Antibody variants against chicken ARHGAP19

Our target is Rho GTPase-activating protein 19 (ARHGAP19) from the chicken, Gallus gallus. The site we are looking at spans several helices and their neighbouring loops, and our binder is an antibody Fv. Every structure and outcome here is computed, and none is measured.

Here is the target sequence: MSLKRKEKGVVFGSPLTEEGIAQVSQLIEYLHKNLRAEGLFRVPGNSIRQQILKDALNSGTDIDLDSGEFHSNDVATLLKMFLGELPEPLLTHKHFHAHLKIADLTLFDEKGNKTSTPDKERQIEALQLLFLILPAPNRSLLKLLLDLLYQTAKKQDKNKMSAHNLALMFAPHILWPRNVTANDLQENITKLNNGVTFMIKHSQKLF

And here is the starting design: VH: EVQLVQSGAEVKKPGESLKISCKGSGYSFTSYWIEWVRQMPGKGLEWMGEIYPDTSDTKYEKNFKGQVTISADKSISTAYLQWSSLKASDTAMYYCARQEWDYYFDYWGQGTLVTVSS VL: EIVLTQSPGTLSLSPGERATLSCRSSQSLVYNEGNTYLHWYQQKPGQAPRLLIYEVSVAFSGIPDRFSGSGSGTDFTLTISRLEPEDFAVYYCMQGTHYPLTFGGGTKVEIK

The predicted pose of the binder on its target:
Amino acid sequence: MSLKRKEKGVVFGSPLTEEGIAQVSQLIEYLHKNLRAEGLFRVPGNSIRQQILKDALNSGTDIDLDSGEFHSNDVATLLKMFLGELPEPLLTHKHFHAHLKIADLTLFDEKGNKTSTPDKERQIEALQLLFLILPAPNRSLLKLLLDLLYQTAKKQDKNKMSAHNLALMFAPHILWPRNVTANDLQENITKLNNGVTFMIKHSQKLF
Amino acid sequence: EVQLVQSGAEVKKPGESLKISCKGSGYSFTSYWIEWVRQMPGKGLEWMGEIYPDTSDTKYEKNFKGQVTISADKSISTAYLQWSSLKASDTAMYYCARQEWDYYFDYWGQGTLVTVSS
Amino acid sequence: EIVLTQSPGTLSLSPGERATLSCRSSQSLVYNEGNTYLHWYQQKPGQAPRLLIYEVSVAFSGIPDRFSGSGSGTDFTLTISRLEPEDFAVYYCMQGTHYPLTFGGGTKVEIK
Repeated sequence: MSLKRKEKGVVFGSPLTEEGIAQVSQLIEYLHKNLRAEGLFRVPGNSIRQQILKDALNSGTDIDLDSGEFHSNDVATLLKMFLGELPEPLLTHKHFHAHLKIADLTLFDEKGNKTSTPDKERQIEALQLLFLILPAPNRSLLKLLLDLLYQTAKKQDKNKMSAHNLALMFAPHILWPRNVTANDLQENITKLNNGVTFMIKHSQKLF
Repeated sequence: EVQLVQSGAEVKKPGESLKISCKGSGYSFTSYWIEWVRQMPGKGLEWMGEIYPDTSDTKYEKNFKGQVTISADKSISTAYLQWSSLKASDTAMYYCARQEWDYYFDYWGQGTLVTVSS
Repeated sequence: EIVLTQSPGTLSLSPGERATLSCRSSQSLVYNEGNTYLHWYQQKPGQAPRLLIYEVSVAFSGIPDRFSGSGSGTDFTLTISRLEPEDFAVYYCMQGTHYPLTFGGGTKVEIK
């Protein structure tokens, strides 16, 4: 009856809205019930089942993920695809270089040990500020995502996915520059992964 | 702000049951592992096991497995350490602690002294 | 299971002196990504332990800068540059790299 329901056609590849977040939240809720799956977010799902899910989300159809029809890897892969297909990264192009600078606050000594310098508190404060100025839909989805990844990493003895492994899987889907050369990508990818690792590990303090 | 408050001292006889508690406040209780550590009189620290309160997942050190039960009630932000039948050798101080990351324990309860004597 | 051997068992010193505490692991404590999960706790008489240093060398919030940690692989050191009266306590190392989590036997730092 509502004309808005008939116009919910395309969630993937479209700018992020509260409606898009509502559709994707089904995926996130399911994944919270499946955190023990080995290799979650690393092992790919089935492409046919993923397309079925993608089509359902784009049509605004409610999905019963607990029906046994779908596997956790299908849902996990689809979440990464949704984030990577946004017209602009979840963390925005505008703040790409700010995230690189914040990642530099993590210092290591010559032996690979973290320094005794209190970089952690500065890094937390900087991220809190960046997250406050994100568009409201981006901030809302980011909170849901980081909470999911935090809980996944807390069960790494079961699922084999550390915070660092999750950052490797998610960083390219949530933060990328508008214009990048091959050198810029190589030089920055480690910093981006470390930055996302920090966001996952400290997500409880970032919002 | 972050606090772990444990139940009071206990004096028991061998064969009695006991359940001691650890209540967390000032943080998201369900999102951190809770550790249990034993310290026998005049001795060092021994890791007993841990629980993730959100899911009740547990791990036990091998010598404590089957000897104690670790549990949690997330609705009241409380973890428990429990014996079905105490022994004199269970006389010790028992601490709970919160694991942040990388397996370090950032906040500790004040301890619960358990004395088991015939 | 990882054995952590602390030495000396007892360290008798005066206020103002430098304390050096050793912790040796039966196996490397380096984890997959190069992190080393070796931590130090202080326990004063009648009190719960408190975290001093985590991941070998990172001071916990509020810990005085006279406490520092170092080491790699299997050999680790806690240093107190100038002992204060409140530093006379037992110090424990702990490893988190391998289950089960294990503590060292402790070093008692006492006034001479």

Numbering runs sequentially along each chain, without an antibody scheme. Antibody residues are marked heavy or light, and unmarked residues belong to the target. We compare each mutant with the incumbent, the best design so far, and carry its mutations forward only if it takes over.

1. We begin with heavy W101D + light V58Q. Heavy Trp101, in CDR-H3, lies against Tyr150, Ala153, Lys154 and Lys201 and hydrogen-bonds to the Lys201 backbone, while light Val58, in CDR-L2, touches Lys114. The pair is predicted to be severely damaging, and no reliable complex emerges. Losing the broad indole surface is a plausible cause, though we cannot separate the two mutations.

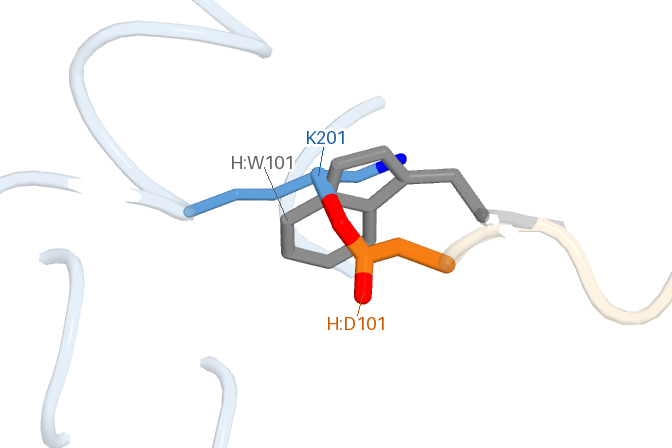
Heavy W101D near target Lys201, with the incumbent overlaid on the mutant's pose, the old side chain gray, the new one orange and the target blue. Throughout, dashed lines are the polar contacts of just the one model drawn; the text counts only contacts that most of the models share.

2. Now take light N32S + light A59R, in CDR-L1 and CDR-L2 respectively. Neither original residue has a steady contact with the target. The modelled interface improves, and this mutant becomes the incumbent. Light Arg59 pairs its backbone with that of Ser116, hydrogen-bonds to Ser116 and Thr117, and rests against Thr117. Light Ser32 finds no steady partner. The new loop contacts may explain the gain, but neither mutation is tested alone.

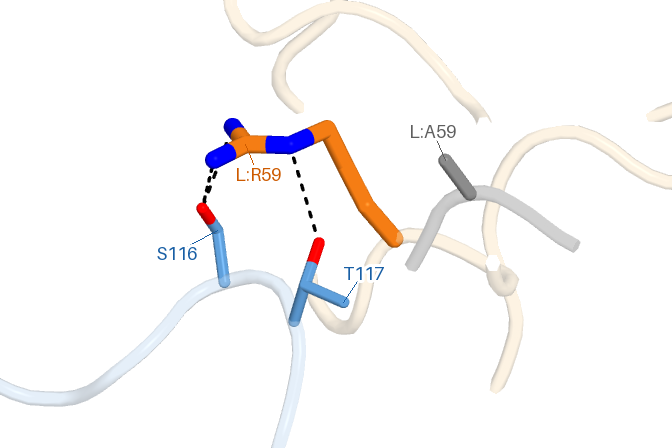
Light A59R beside target Ser116 and Thr117.

3. Light V58Y puts an aromatic ring in place of a valine that now rests on Pro118. The change is computed to be unfavorable. The tyrosine spreads over Lys114, Thr115, Ser116 and Pro118 and bonds to the backbones of Lys114 and Thr115. Meanwhile, light Arg59 loses hydrogen bonds to Ser116 and Thr117, and heavy Glu100 loses its backbone bond to Lys154. Perhaps accommodating the bulky ring disturbs the fit elsewhere.

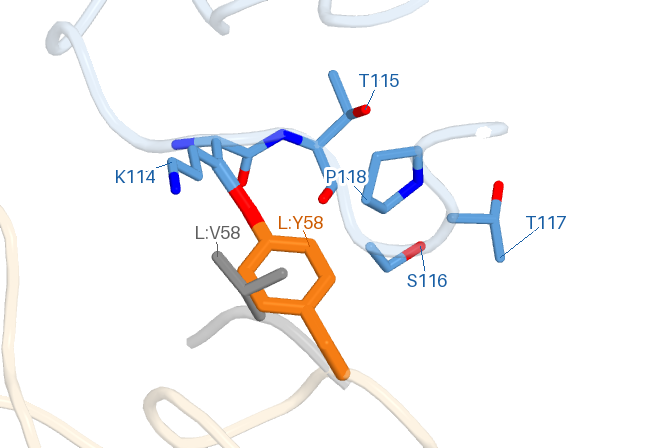
Light V58Y along the target stretch from Lys114 to Pro118.

4. Next comes heavy S31L + light R59A. Heavy Ser31, in CDR-H1, sits against Tyr150 and bonds to it through its backbone, while light Arg59 engages Ser116 and Thr117. This mutant is far inferior by the score and cannot be placed with confidence. Leucine may crowd Tyr150, and alanine gives up the arginine's reach, but their shares of the loss are unknown.

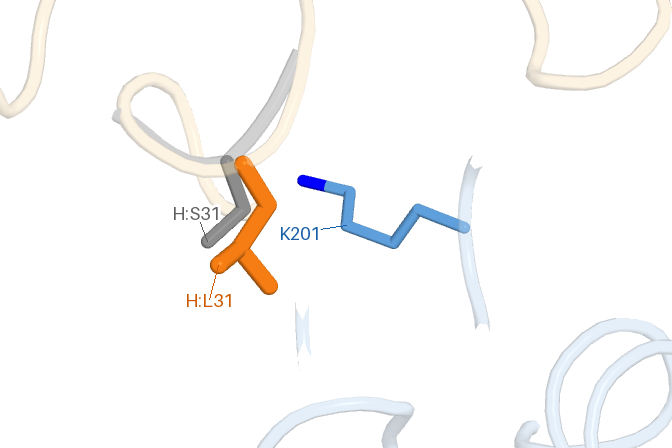
Heavy S31L with target Lys201, the incumbent overlaid on the mutant's pose.

5. Heavy Y52H alters a CDR-H2 tyrosine that hydrogen-bonds to Gln151 and leans on Lys154. It is expected to hurt badly, leaving no trustworthy binding geometry. Histidine is also aromatic and polar, but it is shorter and probably cannot supply both the packing and the reach of the tyrosine hydroxyl.

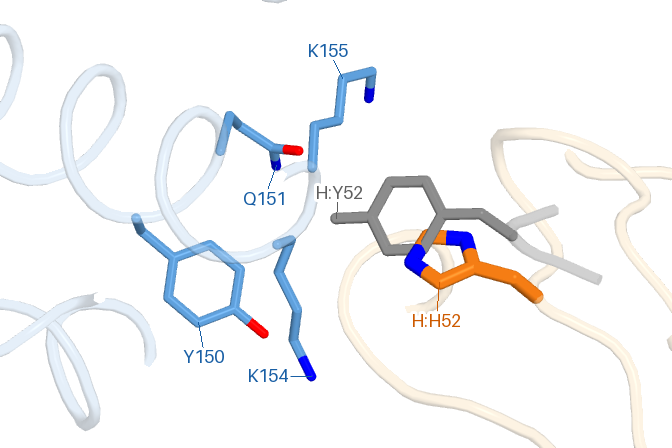
Heavy Y52H among target Tyr150, Gln151, Lys154 and Lys155.

6. With light V58N we return to the valine on Pro118. The mutation is predicted to be advantageous, and we carry it forward. The asparagine touches Thr117 and hydrogen-bonds to it, and light Asp65 in the framework meets Glu110. A compact polar side chain seems to suit this loop. Light Arg59 again loses hydrogen bonds to Ser116 and Thr117, so that loss alone is unlikely to explain the tyrosine's result here.

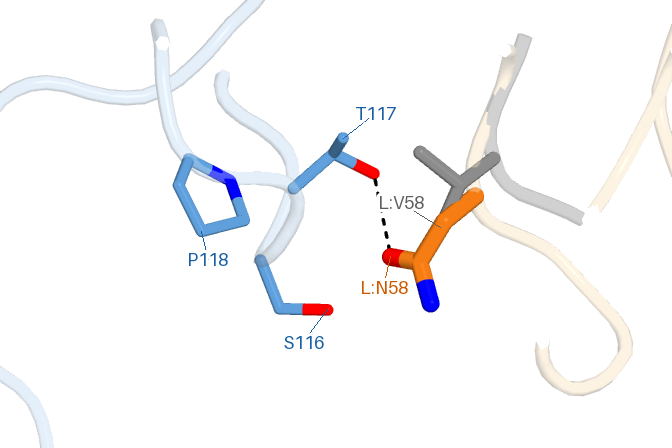
Light V58N beside target Ser116, Thr117 and Pro118.

7. Consider heavy T55N, where the CDR-H2 threonine hydrogen-bonds to Lys155. This mutant is probably inferior by the score, so the incumbent stays. Asparagine keeps the bond, but heavy Tyr52 slips off Lys155, and the bonds from heavy Ser31 to Gln151 and light Asn58 to Thr117 disappear. Heavy Glu50 also approaches the like-charged Asp157. The swap may unsettle its surroundings while adding nothing locally.

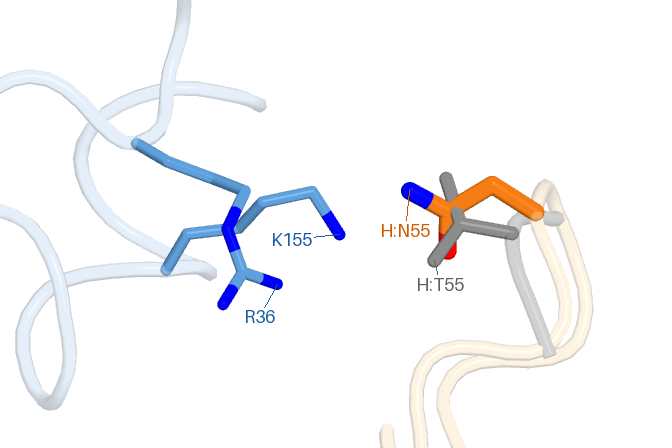
Heavy T55N near target Arg36 and Lys155.

8. Light E33M replaces a CDR-L1 glutamate that hydrogen-bonds to Ser162 and lies against Asn165. The modelled interface deteriorates sharply, and the antibody's placement becomes uncertain. Methionine has a similar length but no carboxylate, which suggests that this patch prefers a polar partner.

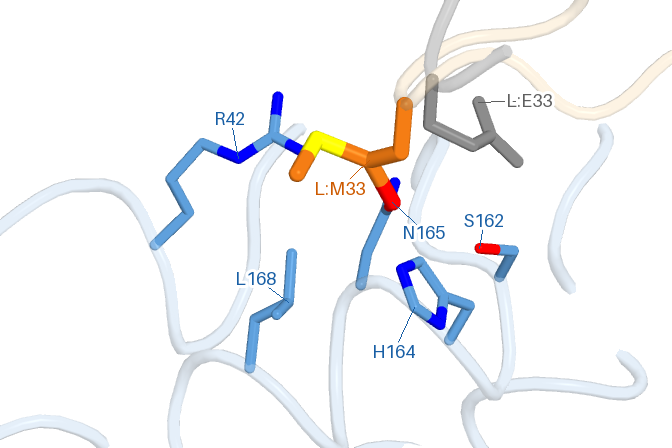
Light E33M with target Arg42, Ser162, His164, Asn165 and Leu168.

9. In the same loop, light N35K changes an asparagine that only grazes His164. The result is computed to be strongly unfavorable, with no dependable pose. So faint a contact does not explain the loss, although a long, positive side chain may be hard to accommodate against a lysine-rich site.

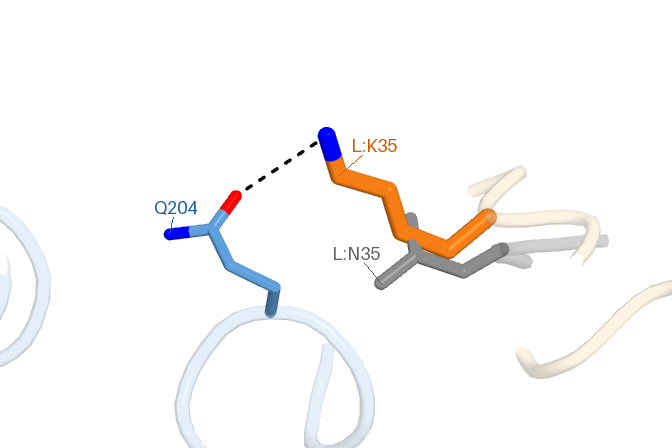
Light N35K with target Gln204, the incumbent overlaid on the mutant's pose.

10. Heavy K59Y replaces a CDR-H2 lysine that forms a salt bridge with Asp157 but also sits near the like-charged Lys158. It is predicted to be tolerated, with essentially no change, and we keep the incumbent. The antibody adopts a different pose, in which the tyrosine lies against Pro118, Lys120 and Gln123 and bonds to Gln123. We therefore cannot conclude that the two side chains are interchangeable in the original pose.

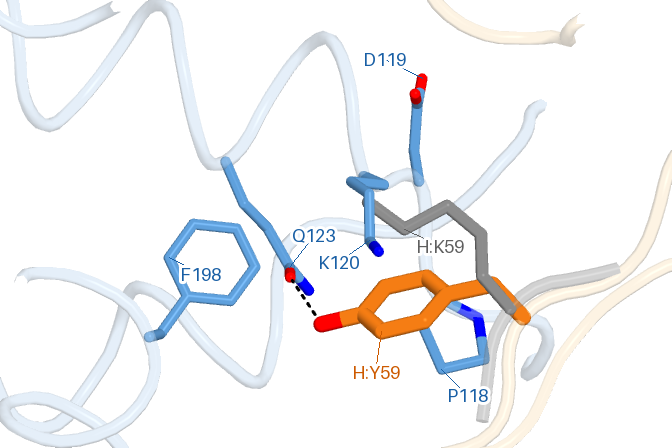
Heavy K59Y near target Pro118, Lys120 and Gln123, the incumbent overlaid on the mutant's pose.

11. Heavy T55D revisits the threonine that hydrogen-bonds to Lys155. The modelled interface improves greatly, giving us a new incumbent. Aspartate forms a salt bridge with Lys155. Farther away, light Tyr31 meets Gln156, light Ser32 bonds to Asn165 and light Asn35 to Ser162, although heavy Ser31 releases Gln151. Since the similarly shaped asparagine brings no gain, the negative charge is the likely reason.

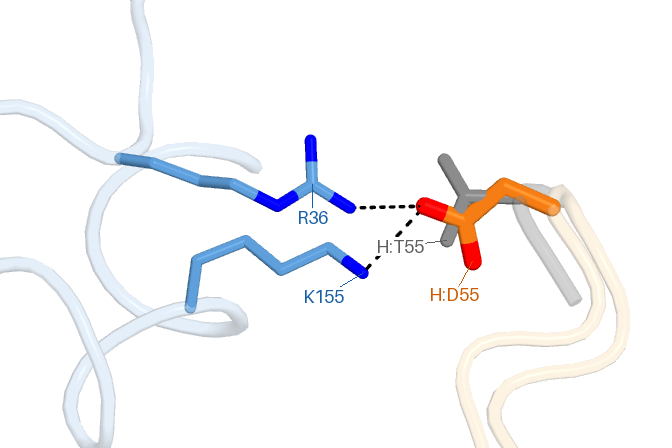
Heavy T55D near target Arg36 and Lys155.

12. Heavy Y52Q + heavy W101Y changes two aromatics together. Heavy Tyr52 bonds to Gln151 and lies along Lys154 and Lys155, while heavy Trp101 nestles among Tyr150, Ala153, Lys154 and Lys201. The combination is expected to hurt severely, and it yields no convincing complex. Both original rings touch Lys154, so the packing around it may be undermined from two sides.

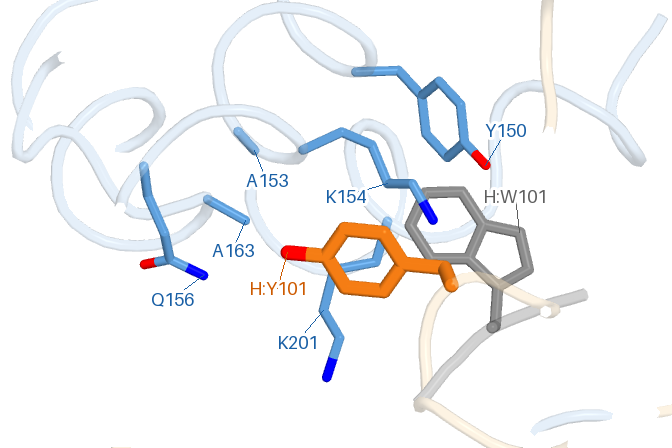
Heavy W101Y near target Tyr150, Ala153, Lys154 and Lys201, the incumbent overlaid on the mutant's pose.

13. Heavy W101Y now appears alone, replacing the tryptophan that occupies that same niche and bonds to the Lys201 backbone. This is predicted to be highly damaging. The pose shifts, and the tyrosine keeps touching Ala153 and Lys201 while bonding to Gln156 and the Ala163 backbone. It gives up Tyr150, Lys154 and the Lys201 backbone bond. The niche apparently needs the indole's size and its ring NH.

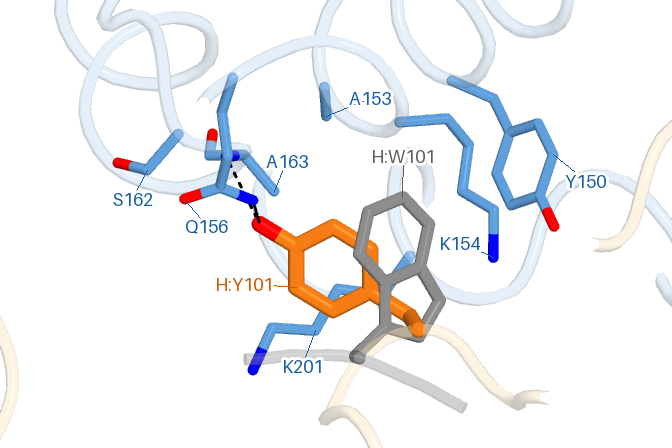
Heavy W101Y among target Tyr150, Ala153, Lys154, Gln156, Ala163 and Lys201.

14. We turn to heavy Y32L + light E33L. Heavy Tyr32, in CDR-H1, brushes Tyr150, Lys154 and Gln204, while light Glu33 now touches Leu168 and bonds through its backbone to His164. By the score, the mutant is far inferior. Light Leu33 contacts Asn165 and Leu168 without that bond, heavy Leu32 stays peripheral, and light Ser32 loses its bond to Asn165. Lost polarity would fit the methionine result, but the heavy mutation may also contribute.

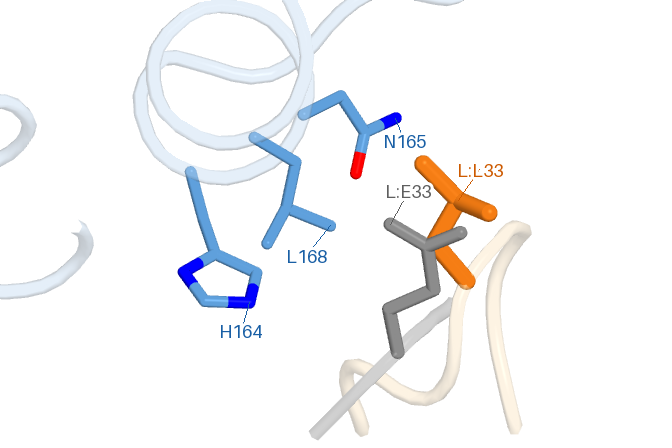
Light E33L beside target His164, Asn165 and Leu168.

15. Heavy Y103D exchanges a CDR-H3 tyrosine that rests against Gln156. The substitution is computed to be very unfavorable. Aspartate finds no steady partner, the pose shifts, and heavy Glu100 loses its backbone bond to Lys154. Light Tyr31 also leaves Gln156. The ring probably helps seat both chains, a job that added negative charge does not do.

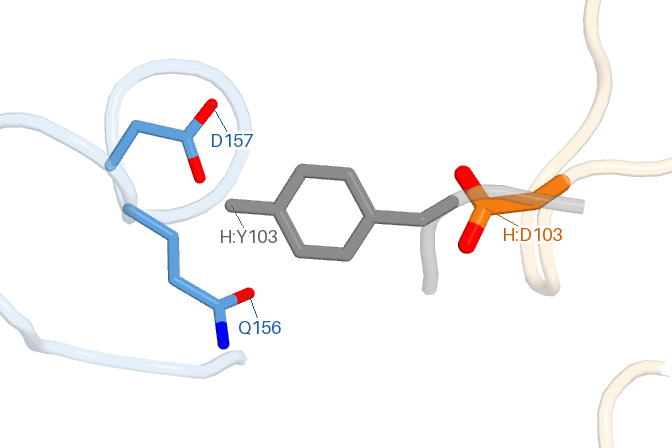
Heavy Y103D near target Gln156 and Asp157.

The best design of the series is mutant 11, which carries heavy T55D + light N32S + light V58N + light A59R. It is far superior to the start by the score, and its interface is predicted with confidence.

Here is its sequence: VH: EVQLVQSGAEVKKPGESLKISCKGSGYSFTSYWIEWVRQMPGKGLEWMGEIYPDDSDTKYEKNFKGQVTISADKSISTAYLQWSSLKASDTAMYYCARQEWDYYFDYWGQGTLVTVSS VL: EIVLTQSPGTLSLSPGERATLSCRSSQSLVYSEGNTYLHWYQQKPGQAPRLLIYEVSNRFSGIPDRFSGSGSGTDFTLTISRLEPEDFAVYYCMQGTHYPLTFGGGTKVEIK

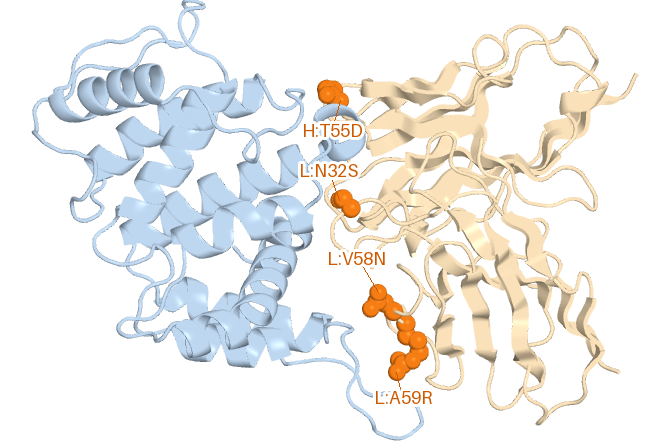
The whole final complex, with the target pale blue, the antibody pale orange and the side chains that differ from the start as orange spheres.

So what does this target want from a binder? The predictions favor an aromatic core against the helical surface: heavy Trp101 between Tyr150, Lys154 and Lys201, heavy Tyr52 at Gln151, and heavy Tyr103 on Gln156. Around that core, they favor acidic side chains that have a lysine to pair with. Heavy Asp55 at Lys155 is the tested case, and heavy Asp57, heavy Glu100 and heavy Asp102 make similar modelled bridges.

On the light chain, the predictions favor polar residues: light Glu33 and light Asn35 near Ser162 and His164, and the compact light Asn58 at Thr117. Light Ser32 and light Arg59 are supported only as a pair, with the arginine ending up bonded to the Phe108 backbone.

The predictions argue against replacing the core rings, even with the other aromatics tried, and against a hydrophobic residue at light position 33, lysine at light position 35 or a bulky ring at light position 58.